# A nanobody against a Hyphomicrobiales protein adenylyltransferase

The target is a protein adenylyltransferase from Hyphomicrobiales, possibly a single domain of the full enzyme. Its binding site spans several helices and adjoining loops, and mixes aromatic side chains with polar and acidic ones.

Target sequence: MALHHHLFQDVYDWAGTARTIRIGKGSNWFCYPEHIDQQMKAAFAALEDHSFLADKRPAEFADLAAEILAWLNAIHPFRAGNCRTQLALLSMLTEQARLPFNDDQLARDRVIAAMIDSFGGDEDPLRKLILDLFSA

Starting nanobody: QVQLVETGGGLVQPGGSLRLSCTASGFTFSKASMTWYRQAPGKQRELVAVIFSGSGGTNYTDSVRGRFTISRDNTKNMVYLQMNSLKPEDTAVYYCNVISRNSWGQGTQVTVSS

Here is the predicted structure of the unmutated complex.
Amino acid sequence: MALHHHLFQDVYDWAGTARTIRIGKGSNWFCYPEHIDQQMKAAFAALEDHSFLADKRPAEFADLAAEILAWLNAIHPFRAGNCRTQLALLSMLTEQARLPFNDDQLARDRVIAAMIDSFGGDEDPLRKLILDLFSA
Amino acid sequence: QVQLVETGGGLVQPGGSLRLSCTASGFTFSKASMTWYRQAPGKQRELVAVIFSGSGGTNYTDSVRGRFTISRDNTKNMVYLQMNSLKPEDTAVYYCNVISRNSWGQGTQVTVSS
């Protein structure tokens, strides 16, 4: 099904409108509000260039999905619900790729830790978390 | 703390080339996706290029696609921007960063003028 055609809009429908305030974590700021729209468009354009990962084998899927989710996490477009929105996106992408989705691997603390690590410049825990979704 | 130092800017004629370099420290470079941004006088800072850590894939803003090439050297903790066929509208201060981070170094000035 061609649900990807509207995936960018679906993210906003799930989470609401983009924030208008500056926010950060630790000593680093997330994307400033005046740049959120350009950055979100660029991130989804990159996803579209890879056919929304629909034809990717598990290892390549995990690499690209982690990279896109790390980008979206650094943008952090909403005041709340960013993690839930990213997990909903990941779920849709895995379904499209016909990959298994072992949600036992999505313990809240693990997801939060992986997102924190990605914001600090280490995308490997997020990549491994996504790979673990595919194990039976 | 993340530190990013941009070099390689300068004055160049239209049609010319420059190669920008970025030295990075304070994080695990090989596991981070990296970006180049630019800011022209009176304009907002805009994304120019991204290079992903795992896949090595790249993406570019439309105005530079086919003319600019982003690359990285994980052994030297460096990211590069090869800029060919430069145009006056490419005149800007160029910045590198970890993907979508909003703390910036001094950047490097690129001026394209006849």
């Amino acid at each position: 099904m061609a649900l990807h055609h509207h995936l960018f809009q679906d993210v906003y429908d799930w989470a609401g409108t983009a924030r208008t305030i500056r926010i950060g974590k630790g000593s680093n700021w997330f994307c400033y509000p005046e740049h959120i729209d350009q950055q979100m468009k660029a991130a989804f354009a990159a996803l579209e260039d890879h056919s929304f990962l629909a034809d990717k084998r598990p290892a390549e899927f995990a690499d690209l999905a982690a990279e896109i989710l790390a980008w979206l996490n650094a943008i952090h477009p909403f005041r709340a619900g960013n993690c839930r929105t990213q997990l909903a996106l990941l779920s849709m992408l895995t379904e499209q790729a016909r990959l298994p989705f072992n949600d036992d691997q999505l313990a809240r603390d693990r997801v939060i830790a992986a997102m924190i690590d990605s914001f600090g410049g280490d995308e490997d825990p997020l990549r491994k978390l996504i790979l673990d979704l595919f194990s039976a | 703390q993340v530190q990013l130092v941009e070099t390689g800017g300068g004055l160049v004629q239209p049609g010319g080339s420059l190669r920008l370099s970025c030295t990075a420290s304070g994080f695990t470079f090989s596991k981070a996706s990296m970006t180049w941004y630019r800011q022209a006088p009176g304009k907002q800072r805009e994304l120019v290029a991204v290079i992903f850590s795992g896949s090595g894939g790249t993406n570019y803003t439309d105005s530079v696609r086919g003319r600019f090439t982003i690359s990285r050297d994980n052994t030297k903790n460096m990211v590069y921007l090869q800029m060919n066929s430069l145009k006056p509208e490419d005149t800007a201060v160029y910045y590198c960063n970890v993907i979508s981070r909003n703390s910036w170094g001094q950047g490097t000035q690129v001026t394209v003028s006849s």

Nothing here rests on a binding measurement, since every structure and outcome is computed. Residues are numbered sequentially along each chain, without an antibody numbering scheme. Each variant is built on and compared with the template, the best design up to that point.

## Asn102Asp

Asn102, in the nanobody's CDR3, lies against target Trp29 and Tyr32 and hydrogen-bonds to the tyrosine. Owing to Asn102Asp, the complex is predicted to weaken, and the starting design remains the template.

The variant has no reliable pose. Aspartate keeps the shape of asparagine but trades a hydrogen-bond donor for a negative charge, which is probably costly to shield from water beside aromatic rings.

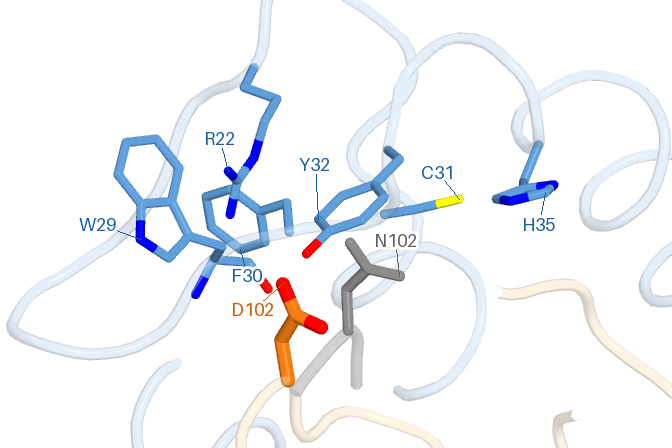
Asn102Asp near target Trp29, Phe30 and Tyr32, with the old side chain in gray, the new one in orange and target residues in blue. The close-ups each come from a single predicted structure, whose polar contacts are dashed; a bond that most other predictions lack is treated as absent in the text.

## Gly57Ser

Gly57, in CDR2, has no consistent contact with the target. With Gly57Ser introduced, the predicted affinity holds about steady, and the mutation is set aside.

The serine only grazes target His50, Leu64 and Glu67. There appears to be room for a small side chain, but little is gained by filling it here.

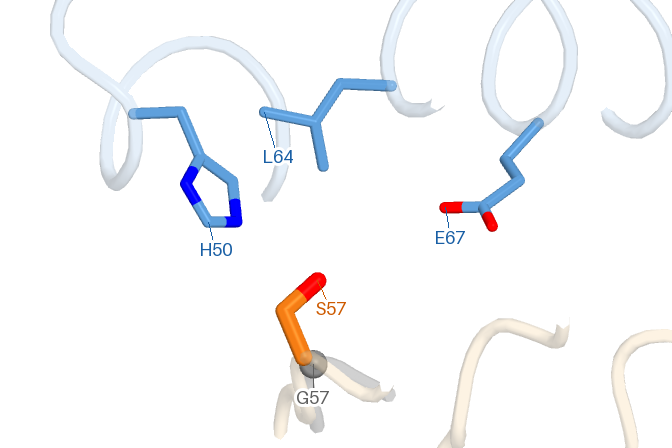
Gly57Ser with target His50, Leu64 and Glu67.

## Phe52Val, Ser55Lys and Ile99Tyr

In CDR2, Phe52 rests on target Glu67 and Trp71, while Ser55 touches target Leu64 and hydrogen-bonds to Glu67 through both backbone and side chain. Ile99, in CDR3, also leans on target Trp71. Together, the three mutations give a worse predicted binder, and none is kept.

No dependable arrangement emerges. The nonpolar cover over the tryptophan is reshaped and a short hydrogen-bonding side chain is lost at once, so the responsible change is unclear.

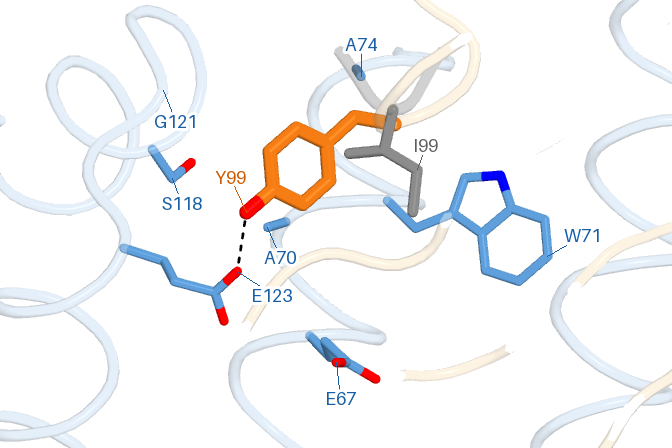
Ile99Tyr with target Ala70, Trp71 and Ala74.

## Gly54Asn

Gly54, in CDR2, hydrogen-bonds through its backbone to target Glu67. Owing to Gly54Asn, the modelled complex neither strengthens nor weakens appreciably, so the template stands.

Asparagine preserves that bond, and framework Leu47 gains a backbone hydrogen bond to target Gln38. The new amide finds no partner of its own, which may explain the indifference.

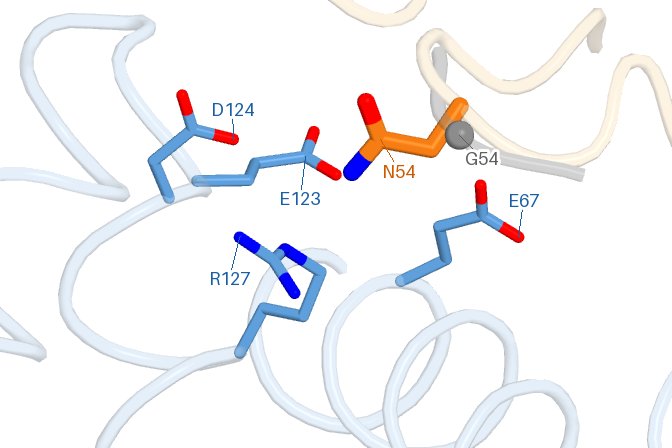
Gly54Asn with target Glu67, Asp124 and Arg127.

## Ser55Gly

This mutation removes the CDR2 side chain that touches target Leu64 and hydrogen-bonds to target Glu67. With Ser55Gly introduced, the predicted affinity falls, and serine is retained.

The variant cannot be placed with confidence. Glycine could still offer a backbone bond, so the likely losses are the hydroxyl, a good donor to a carboxylate, and some rigidity in the loop.

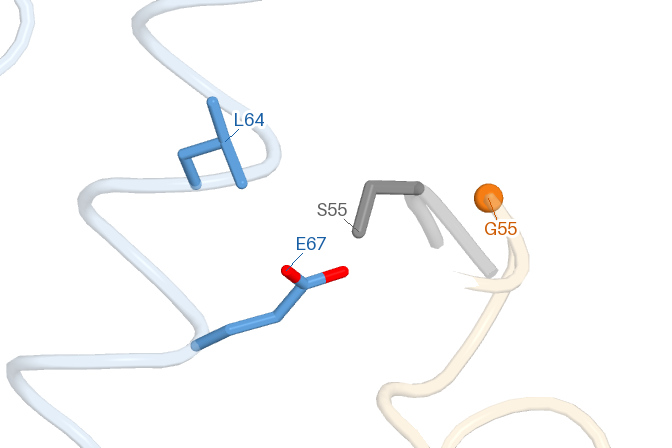
Ser55Gly laid onto the template's pose, with target Leu64 and Glu67.

## Phe52Ser

The ring of nanobody Phe52 lies against target Glu67 and Trp71. Phe52Ser makes a worse binder in the prediction and is discarded.

Its binding geometry is uncertain. A small polar side chain cannot cover an indole ring as phenylalanine does, and the lost nonpolar packing is the probable cause.

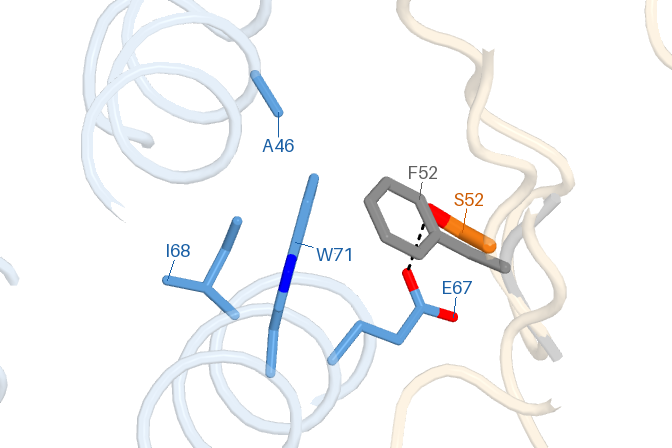
Phe52Ser with target Glu67, Ile68 and Trp71.

## Phe27Leu, Thr28Asn and Lys31Arg

In CDR1, Phe27 and Thr28 merely brush target Gly120 and Gly121, respectively. Lys31 lies against target Asp122 and Asp124, forms a salt bridge with the latter, and shares a main-chain hydrogen bond with target Glu123. Owing to these mutations, the complex is expected to weaken, and the template is unchanged.

No settled pose is found, even though arginine conserves the charge. Its broader tip may fit poorly, or the other mutations may disturb the shape of CDR1.

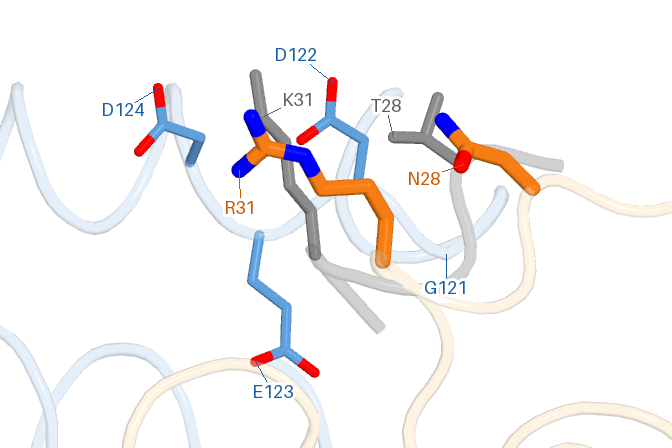
Lys31Arg and Thr28Asn with target Gly121, Asp122, Glu123 and Asp124.

## Ser100Asp

Ser100, in CDR3, hydrogen-bonds to target Gln39 and Trp71 and sits against target Ala74. With Ser100Asp introduced, the computed affinity falls, so the serine stays.

The model offers no trustworthy complex. This spot seems suited to a compact, neutral hydroxyl, whereas aspartate is larger and brings a charge that none of these partners can balance.

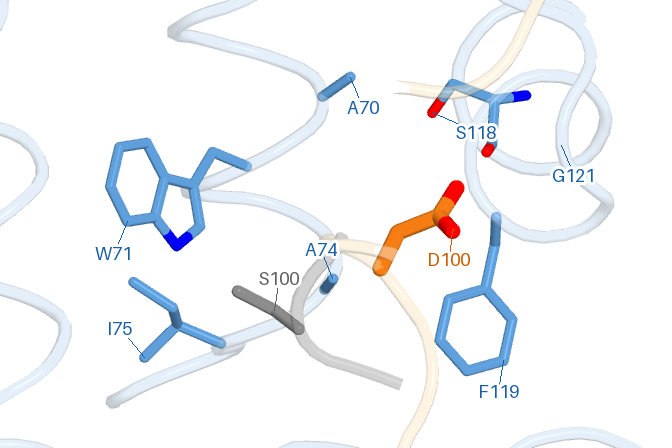
Ser100Asp with target Trp71, Ala74 and Phe119.

## Phe52Trp, Asn59Ala and Asn102Ser

Nanobody Phe52 contacts target Glu67 and Trp71, and Asn102 contacts target Trp29 and Tyr32. Asn59, in CDR2, touches target Ala46 and hydrogen-bonds to target Asp49. The combination is a worse predicted binder and is not adopted.

Its placement is unresolved. Tryptophan may be too bulky for position 52, but two amides that make hydrogen bonds disappear as well, and the effects cannot be separated.

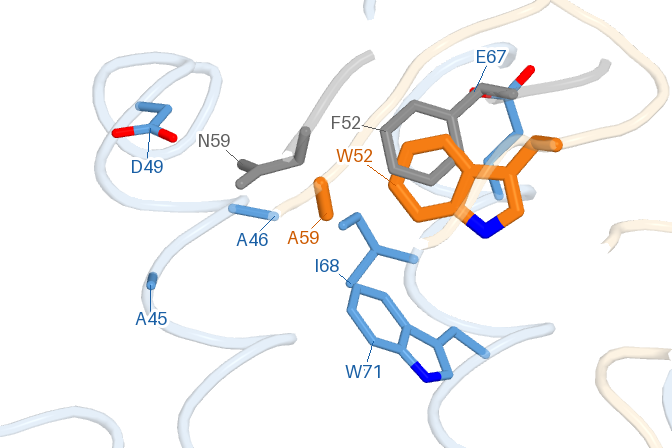
Phe52Trp and Asn59Ala with target Ala46, Asp49, Glu67 and Trp71.

## Lys31Tyr, Ser55Gly and Asn102Ser

Each CDR gives up a polar side chain: Lys31 pairs with target Asp124, Ser55 with target Glu67, and Asn102 with target Tyr32. Owing to the three mutations, the modelled complex weakens, and all are dropped.

There is no convincing pose to inspect. Ser55Gly is unfavorable alone and could account for the result, which therefore says little about the other two.

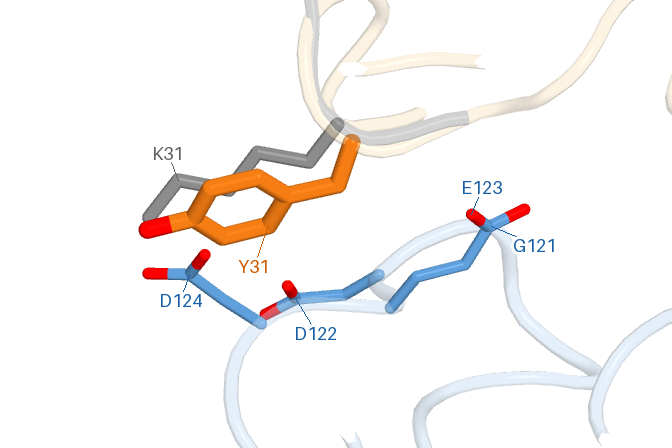
Lys31Tyr laid onto the template's pose, with target Asp122, Glu123 and Asp124.

## Thr28Leu, Lys31Tyr and Asn102Leu

Nanobody Thr28 skims target Gly121, Lys31 meets target Asp122, Glu123 and Asp124, and Asn102 rests on target Trp29 and Tyr32. With these mutations introduced, the predicted affinity falls, leaving the starting design as the template.

The nanobody again lacks a well-defined position. Leucine at 102 could pack against aromatic rings but cannot reproduce the amide's hydrogen bonding. That loss may matter, though the CDR1 mutations could equally be responsible.

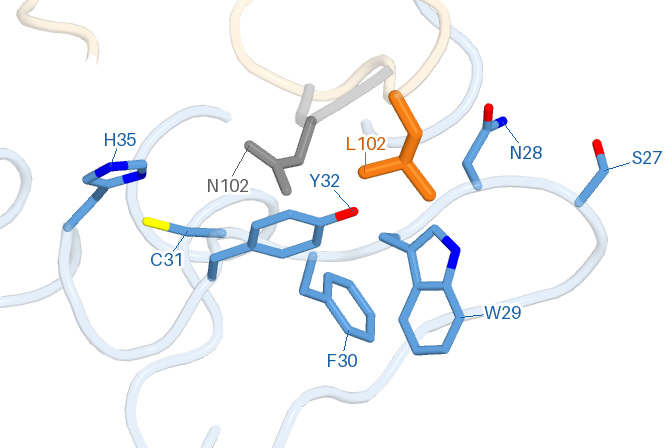
Asn102Leu laid onto the template's pose, with target Trp29, Phe30 and Tyr32.

## Lys31His, Gly57Ser and Arg101Met

Nanobody Lys31 holds the salt bridge to target Asp124, and Gly57 has no regular partner. Arg101, in CDR3, hydrogen-bonds to target Asn28. Lys31His with Gly57Ser and Arg101Met yields a far better predicted binder, which becomes the template.

His31 gives up the salt bridge but hydrogen-bonds to target Asp122, keeping the packing on both aspartates and the main-chain bond to Glu123. Ser57 now hydrogen-bonds to target His50, and Met101 settles against target Gly120. Nanobody Ala32 loses its close contact with target Gly121.

The rest of CDR3 also finds new partners. The backbone of Ser100 bonds to target Asn28, its hydroxyl reaches the main chain of target Phe119, and Asn102 bonds to the main chain of target Phe30. Replacing the charged arginine may let the loop sit closer. Gly57Ser alone makes little difference, which suggests that the gain needs at least one of the other mutations, but neither is tested separately.

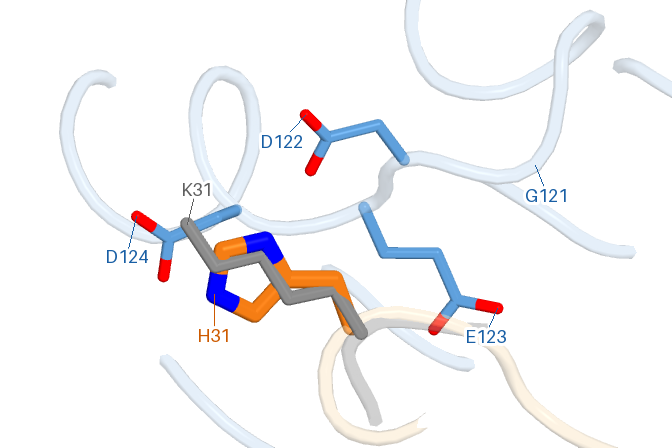
Lys31His with target Asp122, Glu123 and Asp124.

## Ser33Arg, Ile99Phe and Ser100Leu

Ser33, in CDR1, bonds to target Glu123 through backbone and side chain, and nanobody Ile99 leans on target Trp71. In the new template, Ser100 bonds to target Asn28 and to the main chain of target Ser118 and Phe119. Owing to these mutations, the complex is predicted to weaken greatly, and they are rejected.

No clear binding mode survives. All three replacements add bulk and two remove hydrogen-bonding hydroxyls, so crowding and lost bonds are both plausible causes.

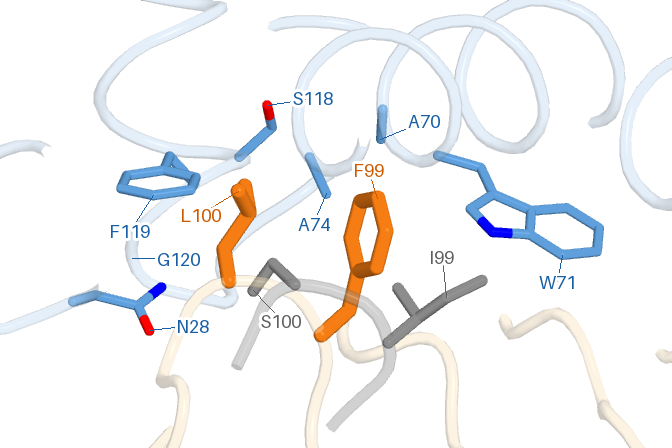
Ser100Leu and Ile99Phe laid onto the template's pose, with target Trp71, Ser118 and Phe119.

## Ser55Pro, Gly56Ala and Ser100Ala

In CDR2, Ser55 bonds to target Glu67, which Gly56 only brushes. In CDR3, the Ser100 hydroxyl engages the main chain of target Ser118 and Phe119. With the three mutations introduced, the predicted affinity falls sharply, and the template is retained.

The pose is indeterminate. Proline has neither a hydroxyl nor a backbone NH to offer a carboxylate, and alanine at 56 may strain the turn. Alanine at 100 adds no bulk but loses the hydroxyl. Any of these could contribute.

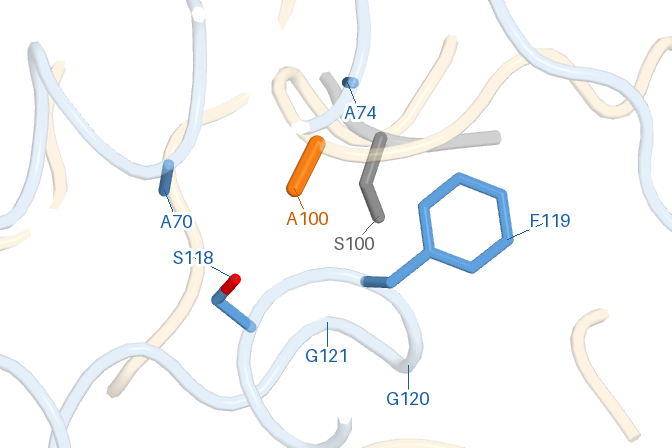
Ser100Ala with target Ala74, Ser118 and Phe119.

## Ala32Arg, Gly54Tyr and Ser100Gln

Ala32, in CDR1, lightly touches target Gly121 and Glu123. Nanobody Gly54 makes its backbone bond to target Glu67, and Ser100 ties CDR3 to target Asn28, Ser118 and Phe119. This combination is a far worse binder by prediction and is not carried forward.

The modelled interface nevertheless has new contacts. Arg32 bonds to the main chain of target Gly120. Tyr54 spreads over target Asp63, Glu67, Glu123 and Arg127 and hydrogen-bonds to Asp124. Gln100 bonds to the main chain of target Trp29 in place of the serine's partners, while Met101 leaves target Gly120 and Asn102 loses its backbone bond to target Asn28. Disruption of CDR3 may outweigh the additions, although no single mutation can be blamed.

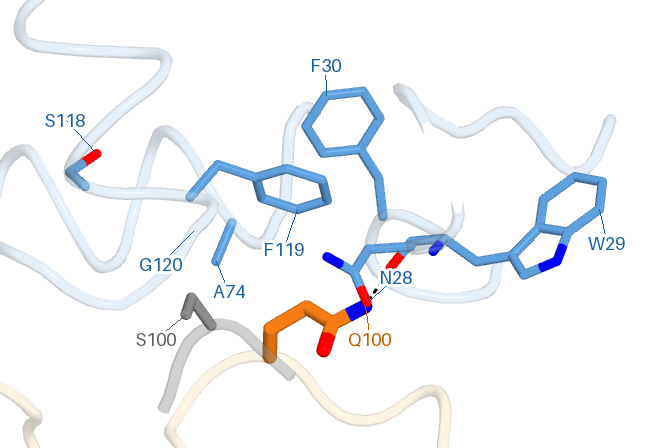
Ser100Gln with target Asn28, Trp29, Ala74 and Phe119.

## Gly54Arg

Gly54 of CDR2 still holds target Glu67 through its backbone alone. Owing to Gly54Arg, the complex is predicted to strengthen, and this variant becomes the template.

Arginine keeps the backbone bond and forms a salt bridge with target Asp63. It also lies against target Arg127, a like charge whose repulsion appears tolerable. Nanobody Phe52 extends its packing to target Leu64 and Ile68, while Asn59 loses contact with target Ala46. Length and positive charge probably explain the gain, since the shorter, neutral asparagine, tested on the earlier template, makes no such pairing.

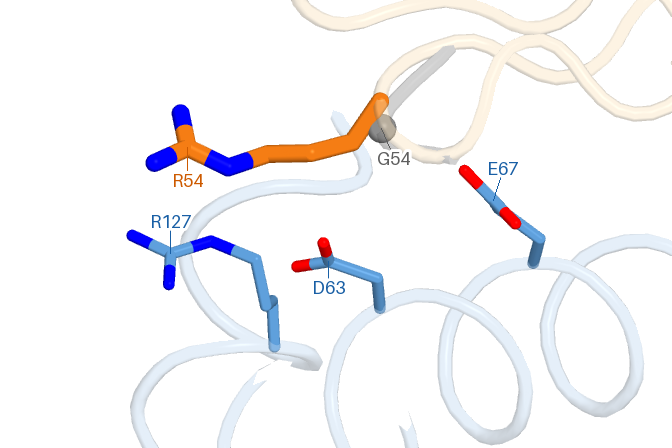
Gly54Arg with target Asp63, Glu67 and Arg127.

## The resulting design

The best design overall carries Lys31His, Gly54Arg, Gly57Ser and Arg101Met. Its interface is modelled with confidence, and it is predicted to bind far better than the starting nanobody.

Final nanobody: QVQLVETGGGLVQPGGSLRLSCTASGFTFSHASMTWYRQAPGKQRELVAVIFSRSGSTNYTDSVRGRFTISRDNTKNMVYLQMNSLKPEDTAVYYCNVISMNSWGQGTQVTVSS

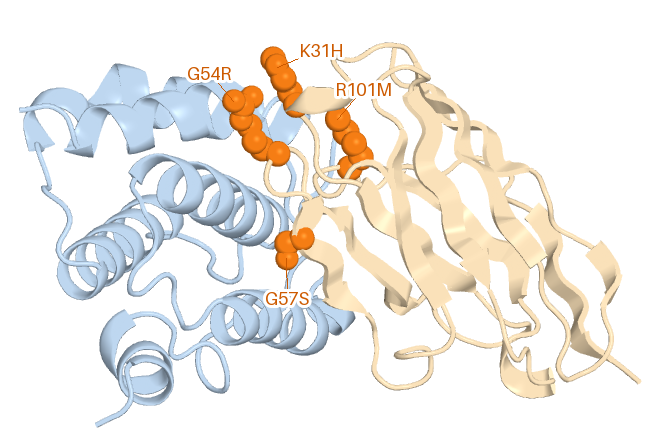
The final complex, with the target in pale blue, the nanobody in pale orange and the side chains that differ from the start as orange spheres.

## What this target asks of a binder

The predictions favor a nonpolar center around target Trp71, supplied by nanobody Leu47, Val50, Phe52 and Ile99. Phenylalanine suits position 52, where serine alone is unfavorable and valine and tryptophan appear only in poorer combinations.

Along the target's acidic surface, they favor well-placed hydrogen-bond donors. Nanobody Ser55 serves target Glu67, Ser33 and Ser53 serve target Glu123, and His31 serves target Asp122. Position 54 benefits from a long cation that reaches target Asp63, but positive charge is not needed everywhere: the best design replaces Lys31 and Arg101. His31, Ser57 and Met101 are supported only as a group.

In CDR3, the predictions favor a small hydroxyl at position 100 and a neutral amide at 102, both bonded to the target's main chain. Every variant that replaces either residue fares worse, though only the aspartates are tested alone. The changes to avoid are negative charge at those two positions, loss of the Ser55 hydroxyl or the Phe52 ring, and probably any added bulk that displaces CDR3.